Our target was a phosphoribosyltransferase from the Terrabacteria group.

Target sequence: MKLLSEEEIGFKDKKIFKLSWENFECFADVIVKDIMSNNLHLEEVCLLGTARGALPLLTYVSHQTGIRDISIMQLKMTDSDTPFDYGEVSVLLKSLRDEFTKFIVLEDIIYKGQTVGEIQKELKKENKKIVEIYSLVIDEGYDNKLITIPIKSVSIIEKEKWVIFPWENNEINYNNDLNL

Starting nanobody, numbered sequentially along the chain: QVQLQESGGGLVQAGGSLRLSCAASGHTDIIKEYGWFRQAPGKEREFVGAIRWRSGSTSYADSVKDRFTISRDNAKNTVYLEMNNLKPEDTAVYYCAASRFYDGLNDIEGGADYWGQGTQVTVSS

Every structure and change in binding here was predicted by computation, and none was measured.

## Trial 1

We began in the binder's CDR3 loop, with Tyr102 to Gln and Ile108 to Arg. Tyr102 made a backbone-to-backbone hydrogen bond with target Ser153 and lay against Val154, Ser155 and Ile156, while Ile108 rested on target Thr148, Ile149 and Pro150. When both mutations went in, predicted affinity fell sharply. No reliable pose emerged. Polar side chains may suit these largely nonpolar patches poorly, but we couldn't blame either alone.

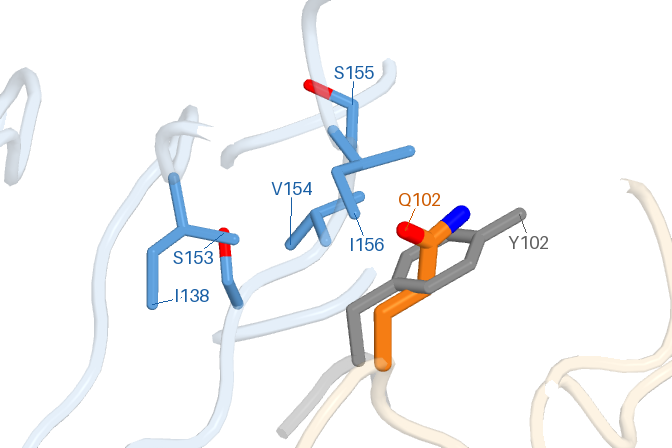
Tyr102 to Gln, overlaid on the parent's pose near target Ser153 to Ile156, with the old side chain gray, the new one orange and target residues blue. Throughout, dashed lines are the polar contacts of just the one model drawn; a bond that most other predictions lack is treated as absent in the text.

## Trial 2

We tried Glu33 to Gln, at a CDR1 position with no consistent target contact. Modelled binding rose, and this became the parent sequence. Glutamine made no lasting contact either, so any benefit from removing the negative charge was presumably indirect.

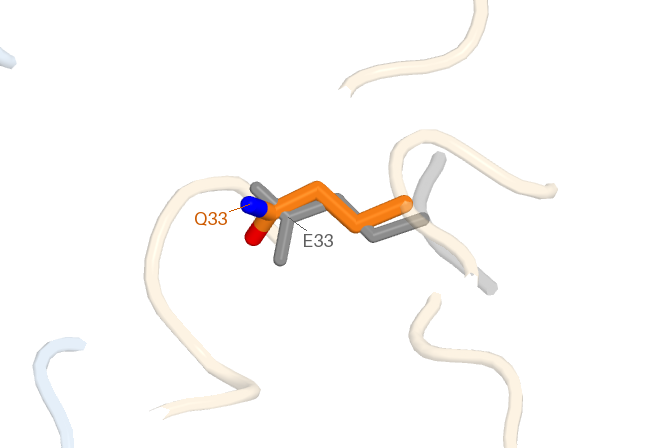
Glu33 to Gln, with no target residue close enough to draw.

## Trial 3

Next door came Lys32 to Ser, where the lysine only grazed target Val154. Afterward, the binder was predicted to hold on much more loosely than the parent sequence. Serine still grazed Val154, but the pose moved. Binder Arg52 traded its packing and hydrogen bond at target Glu140 for a salt bridge, and binder Asp103 left target Ile138. Perhaps the lysine had helped position the loops.

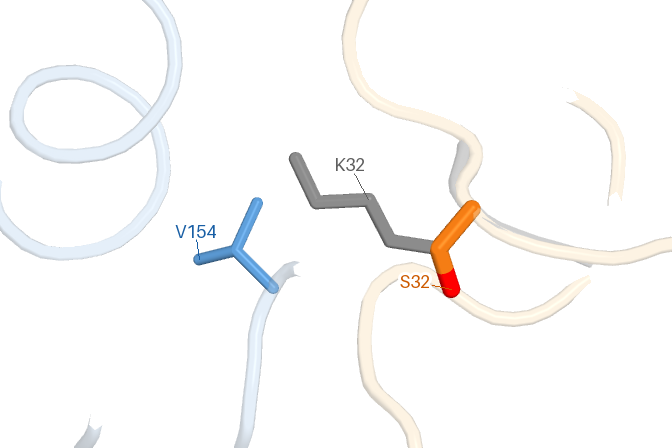
Lys32 to Ser beside target Val154, with the old binder overlaid on the new pose.

## Trial 4

Now take Tyr102 to Asn, replacing the ring that lay along target Val154 to Ile156. The computed verdict was greatly reduced binding, with no trustworthy pose. Asparagine could in principle make the same backbone bond to Ser153, so the missing ring was the likely problem.

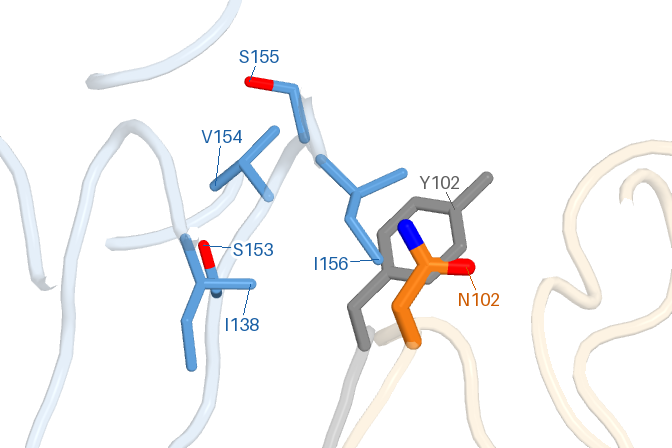
Tyr102 to Asn, overlaid on the parent's pose near target Ile138 and Ser153 to Ile156.

## Trial 5

We paired Phe101 to Gln with Tyr102 to Val. Beside the tyrosine's patch, Phe101 nestled among target Val30, Asp34, Tyr134, Lys152, Ser153 and Val154. We noted this one as probably a far worse binder. It had no dependable pose, plausibly because two broad aromatic surfaces had gone at once.

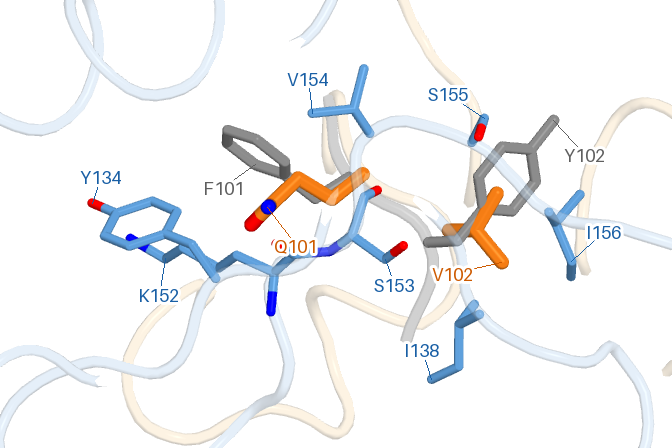
Phe101 to Gln and Tyr102 to Val, overlaid on the parent's pose near target Tyr134 and Lys152 to Ile156.

## Trial 6

Then came Arg100 to His, at the CDR3 residue that formed a salt bridge with Asp34 on a target helix. When histidine went in, predicted affinity fell. It kept no stable contact, and although binder Lys32 gained a hydrogen bond to target Val154's backbone, binder Arg52 stopped packing against target Glu140. Shorter and mostly neutral, histidine probably couldn't replace the bridge.

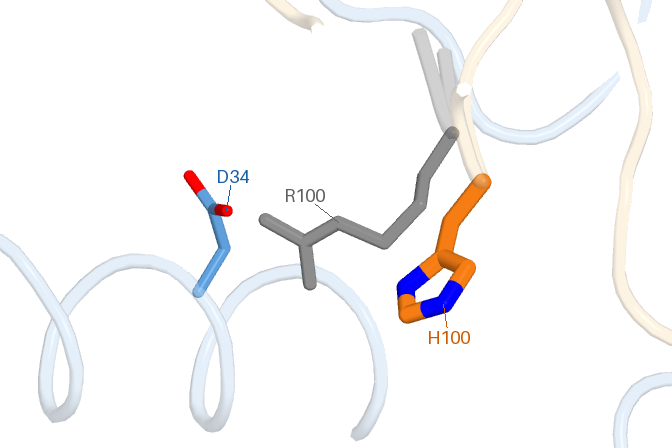
Arg100 to His beside target Asp34.

## Trial 7

We tried Arg52 to Lys with Phe101 to Glu. Arg52, in CDR2, hydrogen-bonded to target Glu140's backbone and leaned on Glu140 and Ile156, while Phe101 filled the site between target Val30 and Val154. Modelled binding dropped steeply, leaving no credible pose. A carboxylate among nonpolar groups and next to Asp34 seemed unfavorable, though the lysine may have contributed.

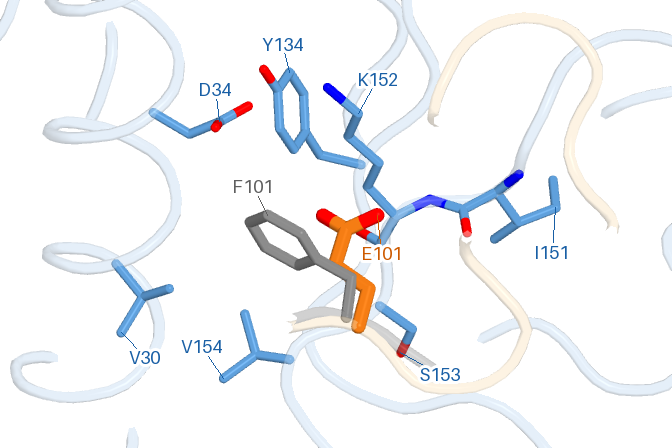
Phe101 to Glu, overlaid on the parent's pose near target Val30, Asp34, Tyr134 and Val154.

## Trial 8

What about Phe101 to Met, at the ring touching target Val30, Tyr134 and their neighbors? After this mutation, the predicted grip was much looser than the parent sequence's. Methionine reached the same residues, but the pose shifted. Binder Gly110 gained a backbone hydrogen bond to target Lys152, while binder Arg52 lost target Glu140 and Arg100 lost its salt bridge. The site seemed to need a rigid, flat shape as well as hydrophobicity.

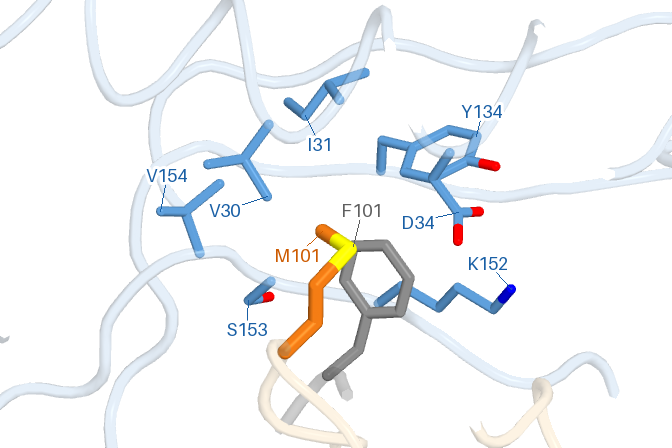
Phe101 to Met among target Val30, Asp34, Tyr134 and Lys152 to Val154.

## Trial 9

Tyr102 to Asp again replaced the ring covering target Val154 to Ile156. The verdict was much weaker predicted binding, with no convincing pose. Neutral asparagine had fared similarly, so lost packing was a simpler explanation than charge.

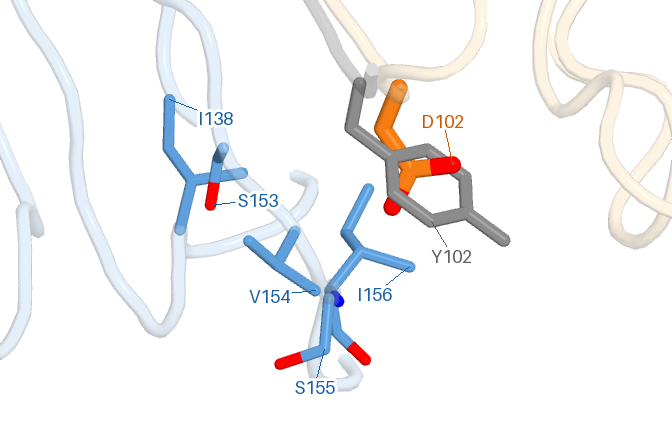
Tyr102 to Asp, overlaid on the parent's pose near target Ile138 and Ser153 to Ile156.

## Trial 10

We combined Arg52 to Ser with Asp103 to Asn. Arg52 touched target Glu140 and Ile156, and Asp103, in CDR3, sat against target Ile138. This was probably a worse binder. Asparagine kept Ile138, but the new serine made no regular contact. Binder Ser57 picked up a hydrogen bond to target Glu140, and binder Ile108 left target Thr148. Losing arginine's reach was a plausible cause, though not an isolated one.

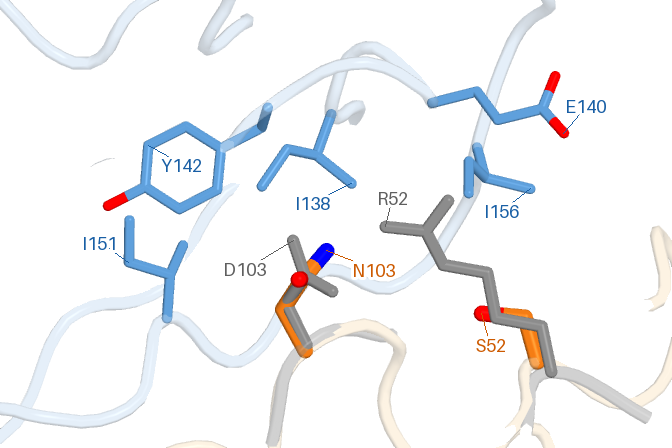
Arg52 to Ser and Asp103 to Asn near target Ile138, Glu140 and Ile156.

## Trial 11

Asp103 to Thr changed only the residue resting on target Ile138. When threonine went in, predicted affinity rose greatly, giving us a new parent sequence. The pose shifted, and Thr103 hydrogen-bonded to target Ile151's backbone, although binder Arg52 and Ile108 lost their packing on target Glu140 and Thr148, respectively. A small, neutral side chain with a hydroxyl probably suited this spot between isoleucines better than a carboxylate.

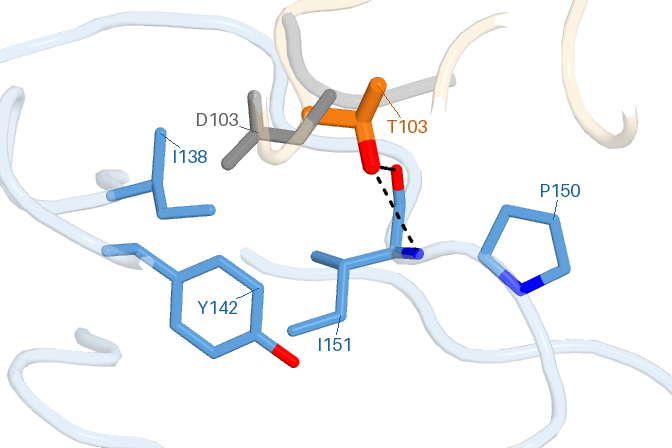
Asp103 to Thr near target Ile138, Tyr142, Pro150 and Ile151.

## Trial 12

We tried Phe101 to Leu with Asp107 to His. Phe101 occupied its usual site, and Asp107, also in CDR3, brushed target Tyr142 and Pro150. Modelled binding dropped a long way. Histidine lay against Pro150 and hydrogen-bonded to target Ile147's backbone, but leucine missed target Val30 and Tyr134, and binder Thr103 lost its hydrogen bond. Those losses apparently outweighed the gains, though we couldn't apportion the effect.

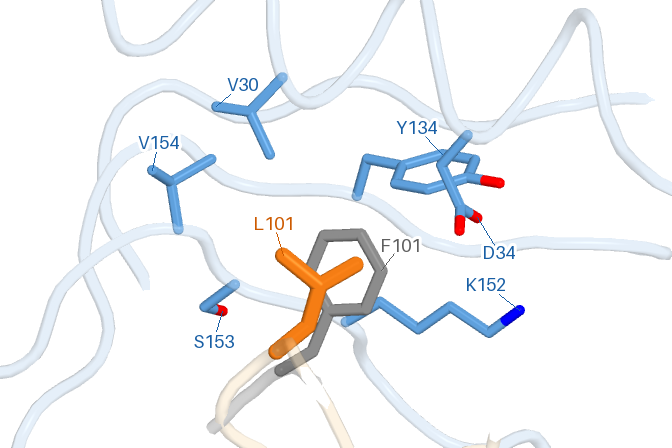
Phe101 to Leu near target Val30, Asp34, Tyr134 and Lys152 to Val154.

## Trial 13

Next were Ser99 to Thr and Leu105 to Phe, at CDR3 positions without persistent target contacts. With both, the binder was predicted to hold on more tightly, and it became the parent sequence. Neither new residue engaged the target, but binder Asn106 gained a hydrogen bond to target Asp143, and binder Asp107 settled against target Pro150. Either mutation, or both, may have reshaped the loop.

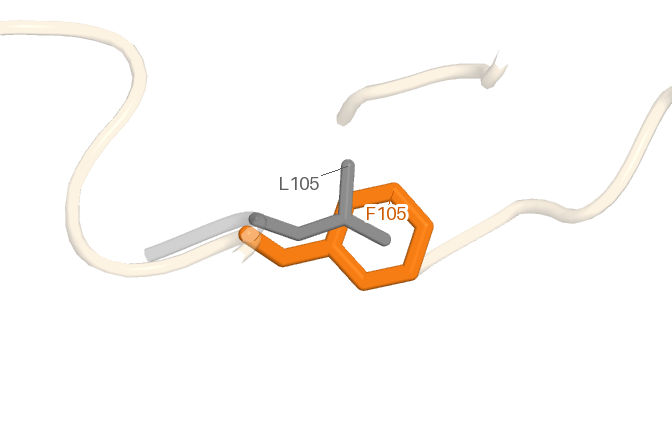
Leu105 to Phe, with no target residue close enough to draw.

## Trial 14

Thr103 to Arg replaced the residue hydrogen-bonded to target Ile151's backbone. The computed verdict was severely reduced binding. Arginine only skimmed target Pro150, Ile151 and Lys152, without that bond. It was probably too long for the spot, and its charge may have sat badly beside the lysine.

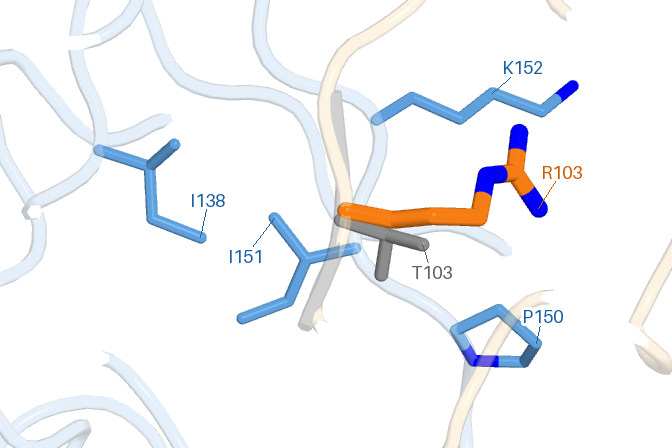
Thr103 to Arg near target Ile138 and Pro150 to Lys152.

## Trial 15

We paired Arg100 to Ser with Tyr102 to Thr. Arg100 bridged to target Asp34, though it also sat near the like-charged Lys152, and Tyr102 ran along target Ser153 to Ile156. Our note read: probably a much worse binder. No reliable pose was found, and any relief of repulsion seemingly couldn't offset losing both bridge and ring.

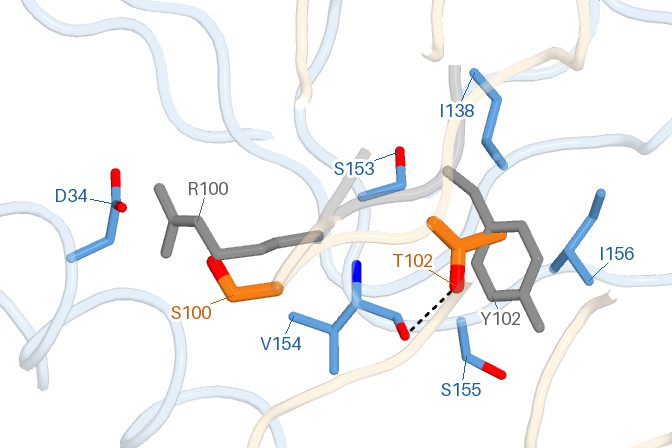
Arg100 to Ser and Tyr102 to Thr near target Asp34 and Ser153 to Ile156.

## Trial 16

Here Phe101 to Leu came alone, replacing the ring that spanned target Val30, Tyr134 and Val154. When leucine went in, predicted affinity fell. It kept Tyr134 this time but again missed Val30. Binder Thr103 again lost its hydrogen bond, and binder Asp113 came near target Asp34, a like charge. Incomplete filling of the site may have unsettled the surrounding loop.

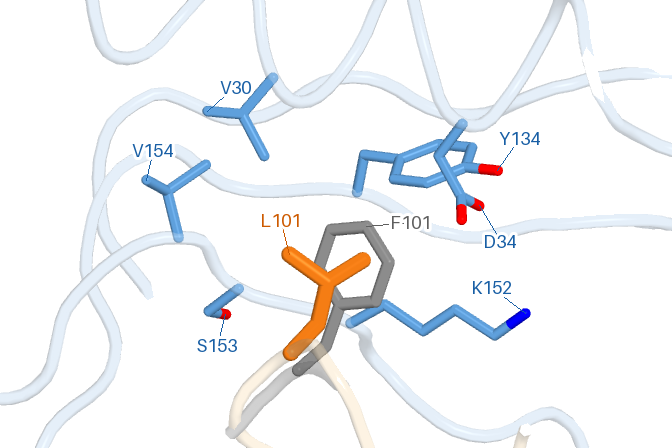
Phe101 to Leu among target Val30, Asp34, Tyr134 and Lys152 to Val154.

## Trial 17

We tried Asn106 to Ser, at the residue hydrogen-bonded to target Asp143. Modelled binding held about steady, and we kept the parent sequence. Serine made the bond too, suggesting that either small donor would serve.

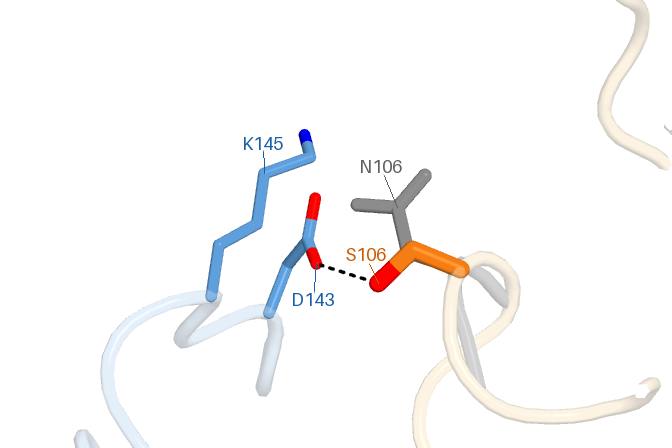
Asn106 to Ser near target Asp143 and Lys145.

## Trial 18

Gly111 to Ser added a side chain where CDR3 lightly touched target Pro150. Afterward, the binder was predicted to hold on about as tightly as the parent sequence, which stayed in place. Serine packed against Pro150, but that small contact apparently added little.

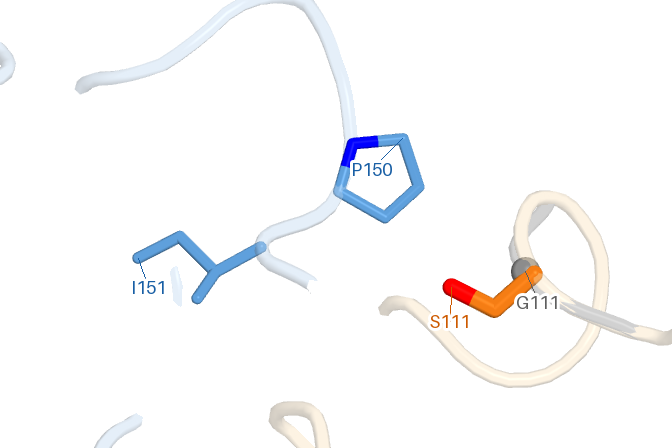
Gly111 to Ser near target Pro150 and Ile151.

## What this target wants

The best design came from trial 13 and carried Glu33 to Gln, Ser99 to Thr, Asp103 to Thr and Leu105 to Phe. It had a confidently modelled interface and far better predicted binding than the start.

Final nanobody: QVQLQESGGGLVQAGGSLRLSCAASGHTDIIKQYGWFRQAPGKEREFVGAIRWRSGSTSYADSVKDRFTISRDNAKNTVYLEMNNLKPEDTAVYYCAATRFYTGFNDIEGGADYWGQGTQVTVSS

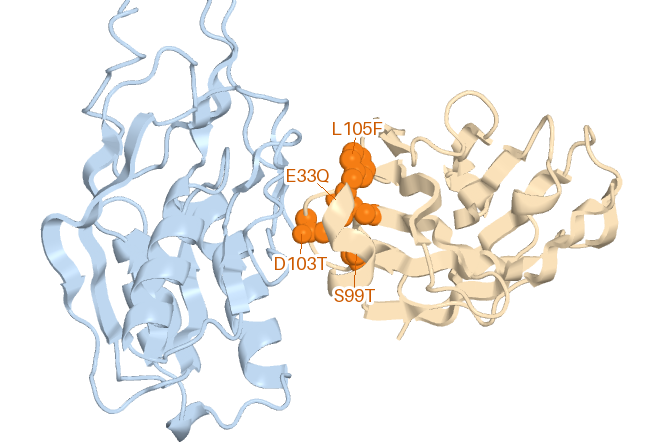
The final complex, with the target pale blue, the binder pale orange and side chains that differ from the start as orange spheres.

So what did the predictions favor? Above all, they favored two aromatic residues in CDR3: Phe101 filling the site around target Val30, Tyr134 and Val154, and Tyr102 covering target Val154 to Ile156 while its backbone paired with Ser153. Beside them, they favored Arg100 for a salt bridge to target Asp34, and a small, neutral hydrogen-bonding residue at 103, threonine, for target Ile151's backbone.

Around that core, the best design kept Arg52 reaching target Glu140 and Ile156, and a small donor at 106 for target Asp143. Positions with little or no contact mattered too: the predictions preferred Lys32, Gln33, and the pair Thr99 and Phe105.

They argued against trading either central ring for a polar or aliphatic side chain, against giving up Arg100 or Lys32, and against aspartate or arginine at 103.